The target is the cold shock-like protein CspA, a small β-barrel from a family known for binding single-stranded nucleic acids. The site is an exposed face of its β-sheet, where aromatic side chains lie within a rim of charged and polar residues.

Target sequence: MATGTVKWFNDSKGFGFITPDDGSEDLFAHFSAINMNGFKTLKEGEKVSFEVTQGPKGKQASNIQRA

The starting design is a helical minibinder of 94 residues: SKEEEARFTISILDELISLFENGEPSKKNLRKILKEIEKAGYESLVTQMIIEVLEDLLDEEEISEKEINEALEIFKKLRSYTKEKLAKIIKASQ

A model of the two together, with the target as the first chain:
């Protein structure tokens, strides 16, 4: 379980980046990894919790929830 | 190198932003840029996002002004991100 801030998210394409609180490298966030009711979207500056997973194109955030 | 990849990515994004801001991008020009990205062979998440945006536009029957503006916003965000990453790479190498 990690926490961070949404750096940017595009609703139309359903992806963006999260900046982890621990100062580690920004993580890719896809709308399919968002675990929230209602609209699966993120807002710039929103605090989130997530898990870090290793994908074929780099590290990604999974199981993304509002913190 | 990561520095070379970042500089290439910024160059591609600058080209795309210019193309989209100066007029409606043609599918011919979008395919040309997509081929340049594929030729470079980088496998970063930013590169994959650029490819996905271009492929989605190429799949449209006609590219609307709304789609052009959305793509432009995405390219500008990716450029800002990549420039920040490049700056960190350069600083770490000093």
């Amino acid at each position: 379980m990690a926490t961070g801030t949404v750096k940017w998210f595009n609703d139309s394409k359903g992806f963006g980046f999260i900046t982890p609180d621990d100062g580690s490298e920004d993580l890719f966030a896809h709308f399919s990894a968002i675990n929230m009711n209602g609209f699966k979207t993120l807002k710039e500056g929103e605090k989130v919790s997530f898990e870090v997973t290793q994908g074929p194109k780099g590290k990604q955030a999974s199981n993304i929830q509002r913190a | 190198s990561k520095e070379e990849e970042a500089r290439f990515t910024i160059s591609i994004l600058d080209e795309l932003i210019s193309l989209f801001e100066n007029g409606e991008p043609s599918k011919k020009n979008l395919r040309k840029i997509l081929k340049e990205i594929e030729k470079a062979g980088y496998e970063s998440l930013v590169t994959q996002m650029i490819i996905e945006v271009l492929e989605d536009l190429l799949d449209e029957e006609e590219i609307s002004e709304k789609e052009i503006n959305e793509a432009l916003e995405i390219f500008k965000k990716l450029r800002s991100y990549t420039k920040e990453k490049l700056a960190k790479i350069i600083k770490a190498s000093q």

At the outset, the binder's helix 3 lays M49 against the target's F15, F17 and F28, and L45 against target F28 and K57. From helix 4, binder I74 meets target N10 and K13, binder K77 rests on target W8, and binder Y81 lies against target F17 and D26. Salt bridges join the binder's D56, E84 and K85 to the target's K13, K7 and E25, respectively.

All structures and outcomes here are computed predictions, untested at the bench. Each variant is built from the best design so far, called the reference, and is compared with it. Substitutions always refer to the binder.

Would the L45E/E70R/E73D variant outcompete the starting design for the target? No, it is predicted to lose. Binder L45 lies against target F28 and K57, whereas E70 and E73 on helix 4 only graze the target around N10. The variant cannot be placed reliably, so its contacts are unknown. A charge beside an aromatic ring is the likeliest culprit, though the three substitutions are not separated.

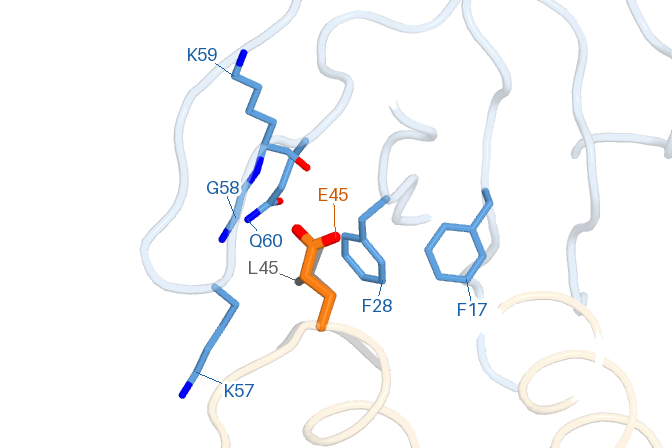
L45E, with the variant laid onto the earlier design's pose, showing the old side chain in gray, the new one in orange, and target residues including F17, F28 and K57 in blue. Throughout, dashed lines are the polar contacts of just the one model drawn; the description keeps to bonds found in a majority of the models.

Where does L45S/M49S/I74S belong: stronger binder, weaker binder, or no change? Weaker binder, by prediction. The original side chains cover the target's F15, F17 and F28 and reach its N10, K13 and K57. With serines in their place, no dependable binding arrangement emerges. Small polar groups presumably leave too little nonpolar surface to bury, but the loss cannot be pinned on one position.

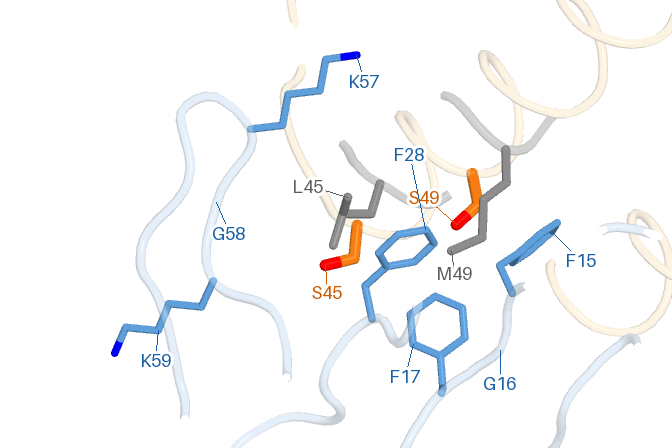
M49S and L45S, shown with target F15, F17, F28 and K57.

Does the M49N variant bind more tightly or more loosely than the reference? More loosely, as modelled. Methionine sits among target F15, F17 and F28, and with asparagine there the binder's placement becomes uncertain. This single substitution shows that position 49 matters in its own right. An amide needs hydrogen-bond partners when it leaves water, and a bed of phenylalanines probably offers it little.

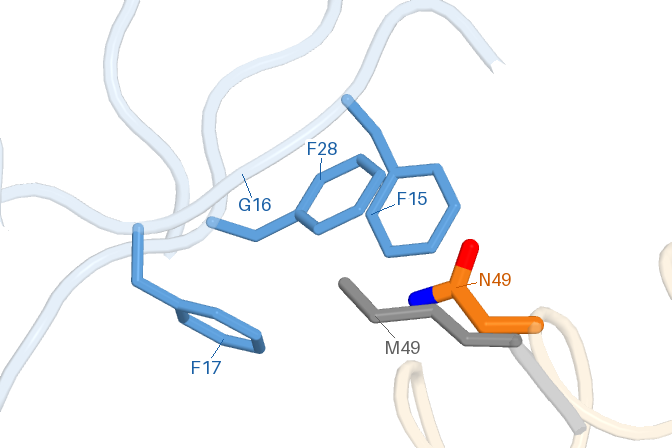
M49N beside target F15, F17 and F28.

What is the call on M49Y/K77M/K85D: keep, cut, or indifferent? Cut, since predicted binding worsens. In the reference, binder M49 contacts the target's phenylalanines, binder K77 lies on target W8, and binder K85 pairs with target E25. The variant yields no trustworthy complex. Tyrosine may be too bulky at 49, and aspartate may repel target E25, but neither idea is tested alone.

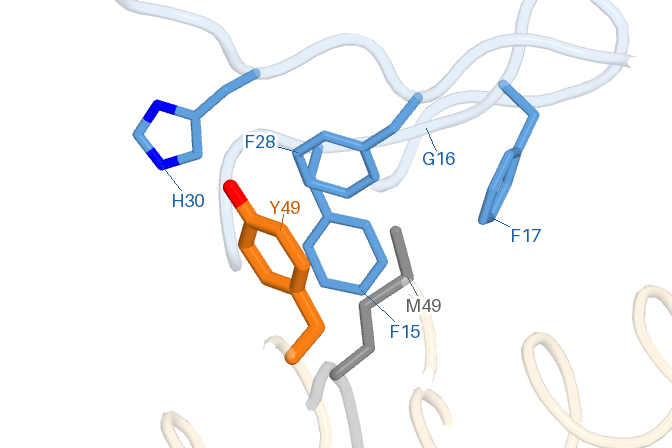
M49Y with target F15, F17, F28 and H30.

If the binder carried K2R/M49A/E52T, would its binding get stronger? Yes, it is predicted to get much stronger, and this variant becomes the reference. On helix 1, R2 forms a salt bridge with target E25, where lysine had no lasting contact. A49 still touches target F15 and F17 but gives up F28. T52 settles against target F15, whereas the glutamate only brushed target K13.

The whole binder also shifts. Its E43 now meets target K57 and G58, and its L45 trades target K57 for F17, while the bridge from binder E84 to target K7 disappears and binder Y81 changes how it meets target D26. Smaller side chains at 49 and 52 may let helix 3 seat better on the aromatic face, although the gain belongs to the substitutions as a set.

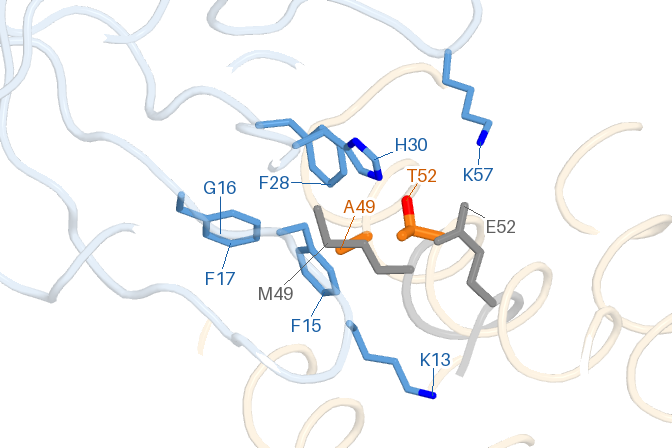
M49A and E52T with target K13, F15, F17 and F28.

Which label fits Y81F: beneficial, detrimental, or neutral? Strongly detrimental, in the prediction. Binder Y81 now lies against target K7 and F17 and hydrogen-bonds to target D26. Phenylalanine touches target F17 and D26 but lacks the hydroxyl for that bond. Although binder I74 gains target F15, binder R2 loses its salt bridge and binder E43 leaves target K57 and G58. The hydroxyl therefore seems to help position the whole binder.

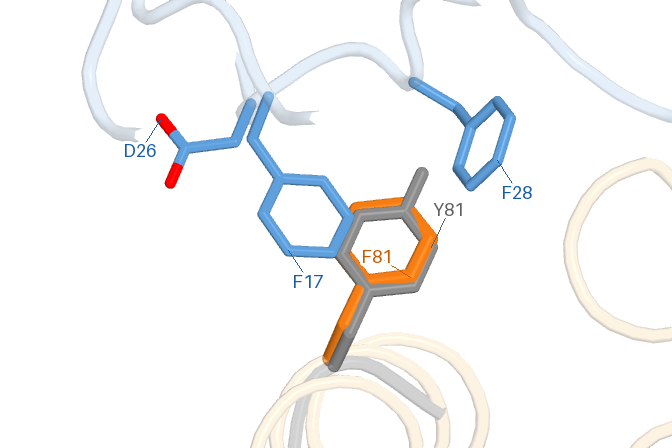
Y81F with target F17, D26 and F28, the old binder laid onto the new pose.

Would the I51A variant beat the reference to the target? Plausibly not, as the two are predicted to be evenly matched. Isoleucine on helix 3 leans on target K57, and alanine keeps that contact, so the extra carbons appear to add little. The reference retains I51.

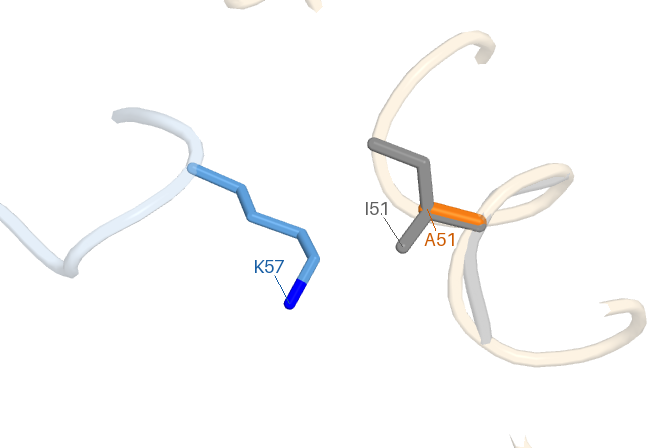
I51A next to target K57.

Is L45K/Q48H/E55W a stronger binder, a weaker binder, or no different? A much weaker binder, by computation. On helix 3, L45 contacts target F17, D26 and F28, and E55 forms a salt bridge with target K57. Binder Q48 nestles against target F28, K57 and G58 while hydrogen-bonding to target Q60 and the backbone of K59. The variant has no reliable placement. Burying a lysine, disturbing the hydrogen bonds and removing the salt bridge could each contribute.

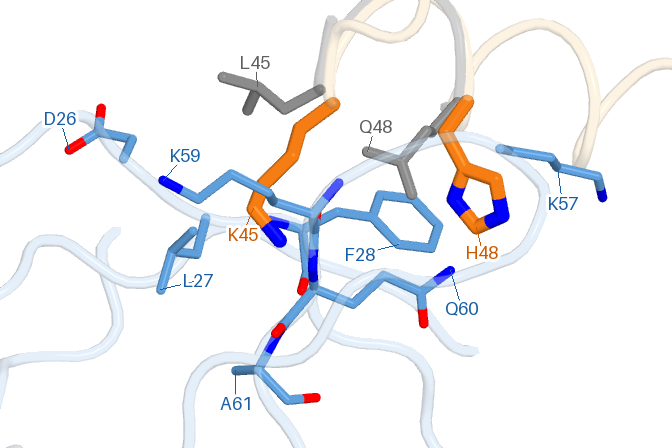
L45K and Q48H with target D26, F28, K57, K59 and Q60, the variant laid onto the earlier design's pose.

Does T52I make the binder hold the target more tightly or more loosely? Far more loosely, according to the prediction. Isoleucine keeps threonine's contact with target F15 and adds F28. Elsewhere, however, binder E43 and Q48 both lose target G58, and Q48 loses its bond to the target's K59 backbone. The larger side chain may prop helix 3 away from that loop, so that a local gain in contact costs more than it earns.

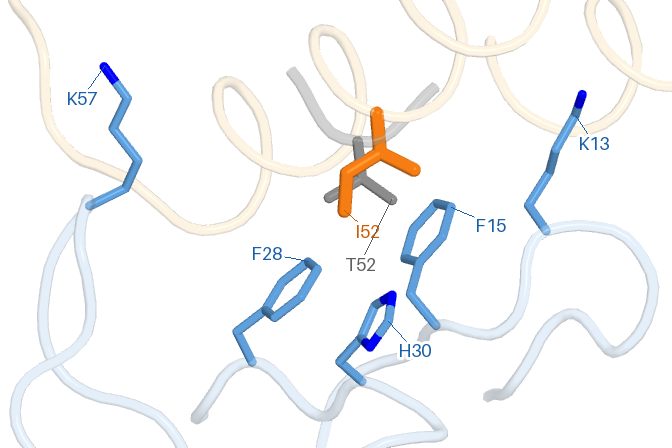
T52I with target K13, F15, F28 and K57.

Should Q48L be kept, cut, or treated with indifference? Cut, because modelled binding worsens sharply. Leucine still lies against target F28 and K57, but it loses G58 and cannot make glutamine's hydrogen bonds to target Q60 and the K59 backbone. Binder E43 also slips off target K57 and G58. Since the two side chains are similar in size, the amide is probably what secures this edge of the interface.

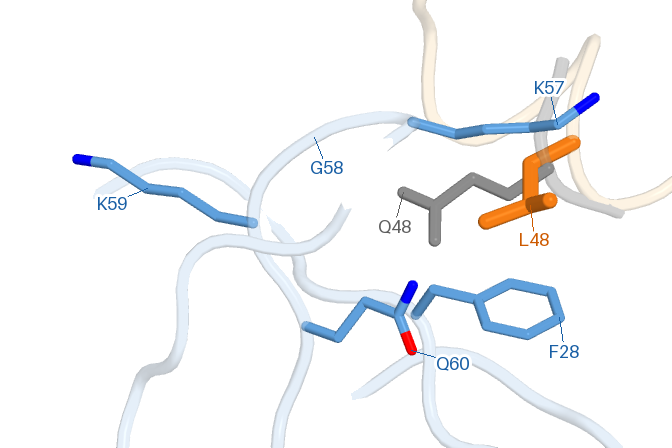
Q48L with target F28, K57, G58, K59 and Q60.

Would binding strengthen if the binder carried E43S? No, it is expected to stay about the same. From a binder loop, E43 hydrogen-bonds to target Q54 and rests against K57 and G58, while serine only skims that stretch of the target. These contacts appear dispensable, which suggests that their loss in earlier variants is more symptom than cause. The reference keeps E43.

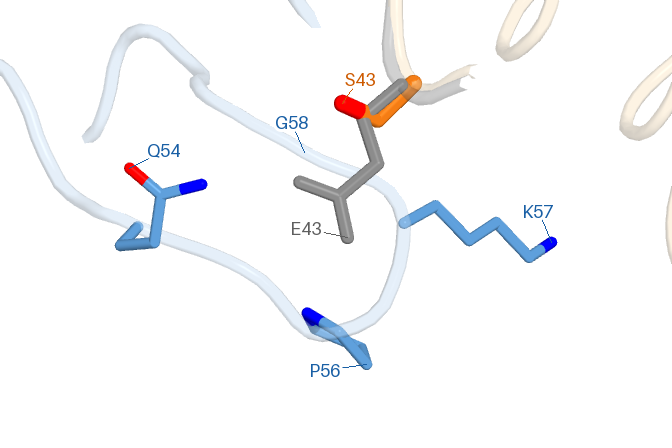
E43S with target Q54, P56, K57 and G58.

Is K77R best called beneficial, detrimental, or neutral? Neutral, as computed, so K77 stays. Lysine and arginine both reach from helix 4 to lie on target W8. Each offers a long side chain with a positive tip, a good general match for a tryptophan ring, and the target seems to accept either.

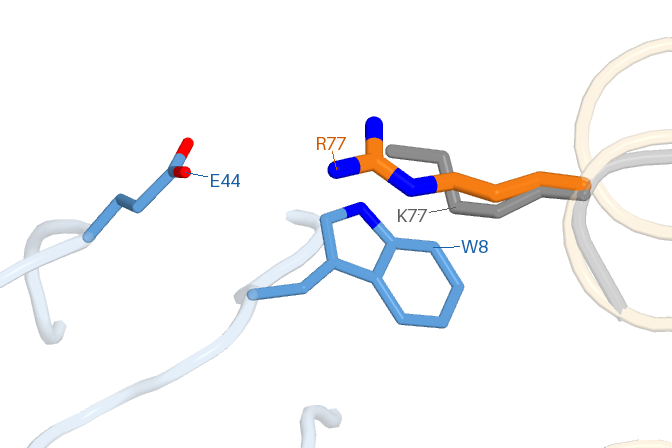
K77R with target W8 and E44.

In a contest for the target, would the L45V variant displace the reference? Yes, it is predicted to bind better, and it becomes the new reference. Leucine touches target F17, D26 and F28, and valine keeps both rings while exchanging D26 for L27. Binder T52 also gains target F28, and binder V53 loses target K13. A shorter side chain that is still nonpolar may let helix 3 fit the sheet more snugly.

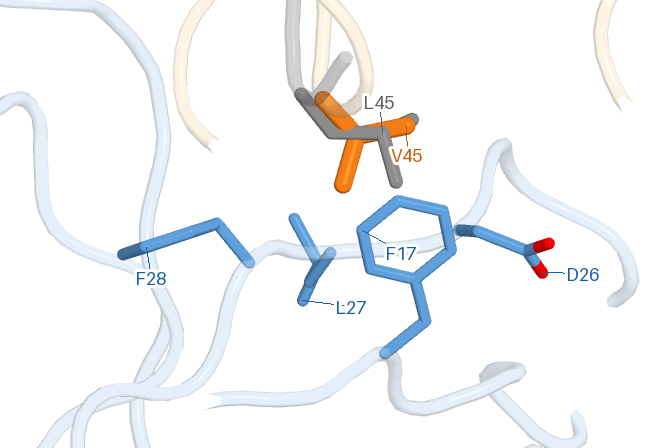
L45V with target F17, D26, L27 and F28.

Into which bin does E43Q/E70Q/I74Y fall: stronger, weaker, or unchanged? Much weaker, in the model. Q43 stays against target K57 and G58 but loses the hydrogen bond to target Q54. Q70 merely brushes target S12, to which the glutamate was hydrogen-bonded. Y74 keeps target N10 but swaps K13 for F15, and binder Y81 picks up target W8. Because position 43 tolerates serine, the helix 4 substitutions are the likelier cause, though neither is isolated.

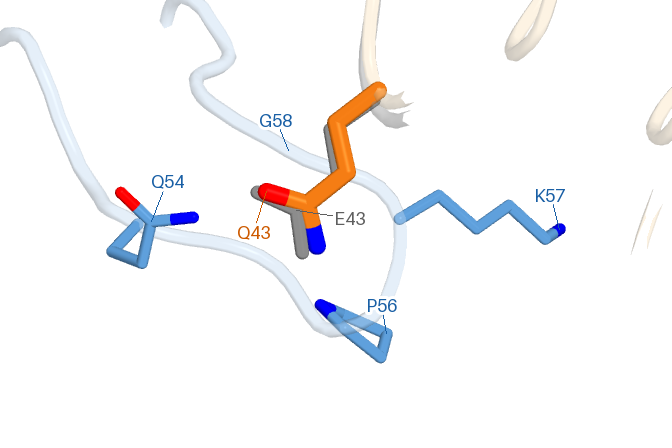
E43Q with target Q54, P56, K57 and G58.

Is the grip of the S44G variant tighter or looser than that of the reference? Neither, as it is predicted to bind about as well. This loop position makes no persistent contact with the target as serine or as glycine. Any added flexibility has no evident effect, and S44 remains.

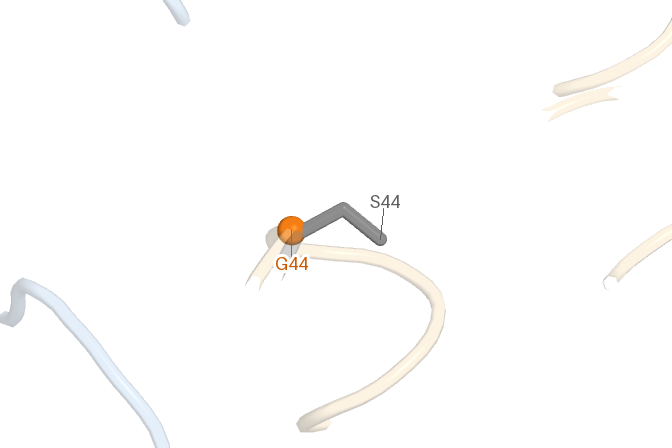
S44G, with no target residue near enough to be drawn.

Keep, cut, or indifferent: what does S26T deserve? Indifferent, since computed binding is flat. Position 26 lies in another binder loop, where neither serine nor threonine engages the target in a sustained way. The added methyl group apparently has nothing to act on, and the reference is unchanged.

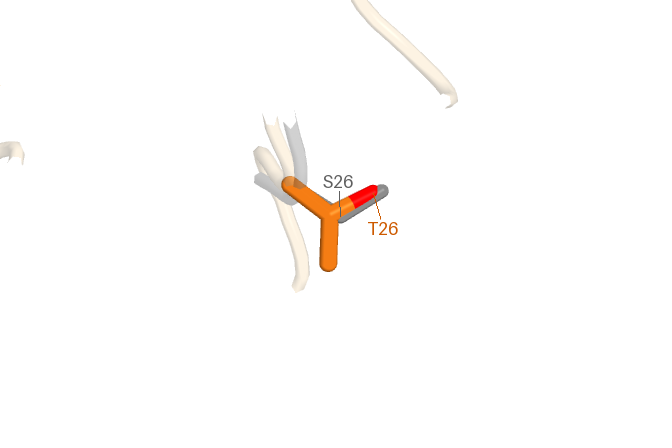
S26T, with no target residue within drawing range.

With E70Y/K77M/Y81K in place, would the binder hold on more strongly? No, binding is predicted to weaken greatly. Y70 touches target S12 without the former hydrogen bond, and M77 still lies on target W8. K81 gives up all of tyrosine's contacts with target K7, F17 and D26. Binder I74 and L78 also lose target N10 and W8, respectively, and a new salt bridge from binder E67 to target K13 does not compensate. Given the Y81F result, losing the tyrosine is the leading suspect, though the other substitutions may share the blame.

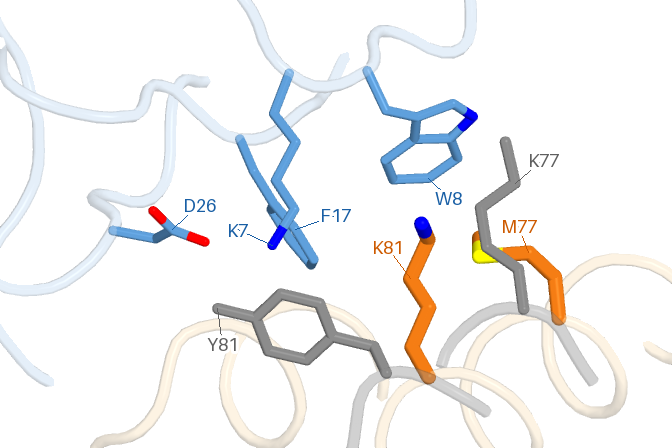
Y81K and K77M with target K7, W8, F17 and D26.

Does R2K count as beneficial, detrimental, or neutral? Neutral, by prediction, so R2 is retained. The restored lysine makes the same salt bridge to target E25, and binder E43 loses its bond to target Q54 at no apparent cost. Arginine itself thus seems unnecessary, which points to M49A and E52T, singly or together, as the source of the earlier large gain.

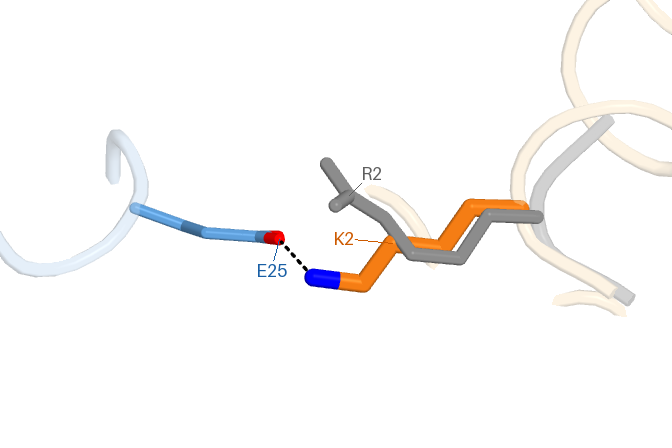
R2K beside target E25.

The best design overall carries K2R/L45V/M49A/E52T. Its interface is modelled with confidence, and it is predicted to bind far better than the starting design.

Final sequence: SREEEARFTISILDELISLFENGEPSKKNLRKILKEIEKAGYESVVTQAIITVLEDLLDEEEISEKEINEALEIFKKLRSYTKEKLAKIIKASQ

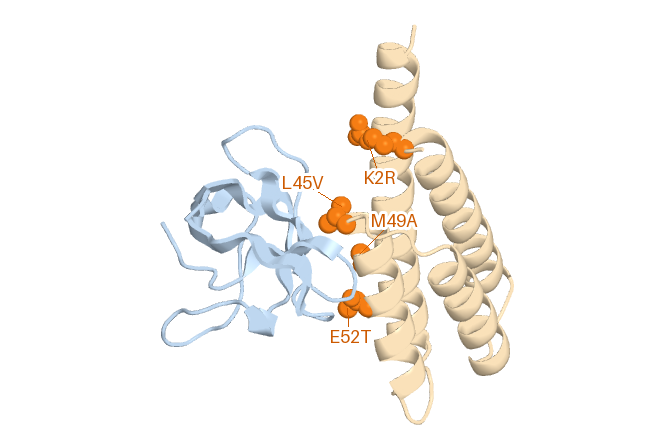
The whole final complex, with the target in pale blue, the binder in pale orange, and side chains that differ from the start as orange spheres.

Against this target, the predictions favor a helix that presents compact side chains to the target's F15, F17 and F28. The best combination has valine at binder position 45, alanine at 49 and threonine at 52, flanked by the binder's V46 and V53. Specific polar groups appear to anchor this core on either side: the amide of binder Q48 bonds to target Q60 and the K59 backbone, and the hydroxyl of binder Y81 bonds to target D26.

Around the rim, lysine or arginine serves at binder position 77, over target W8, and at position 2, opposite target E25. The favored design also sets its E55 and D56 against target K57 and K13, and its E70, I74 and L78 along the target's stretch from W8 to K13, though their individual worth is untested. Binder positions 26, 43, 44 and 51 tolerate the single substitutions tried.

The predictions argue against asparagine at 49, the bulkier isoleucine at 52, and nonpolar replacements that strip the hydrogen bonds from 48 or 81. Less directly, because the evidence comes from combined substitutions, they also discourage a charge at 45 and a large aromatic ring at 49 or 74.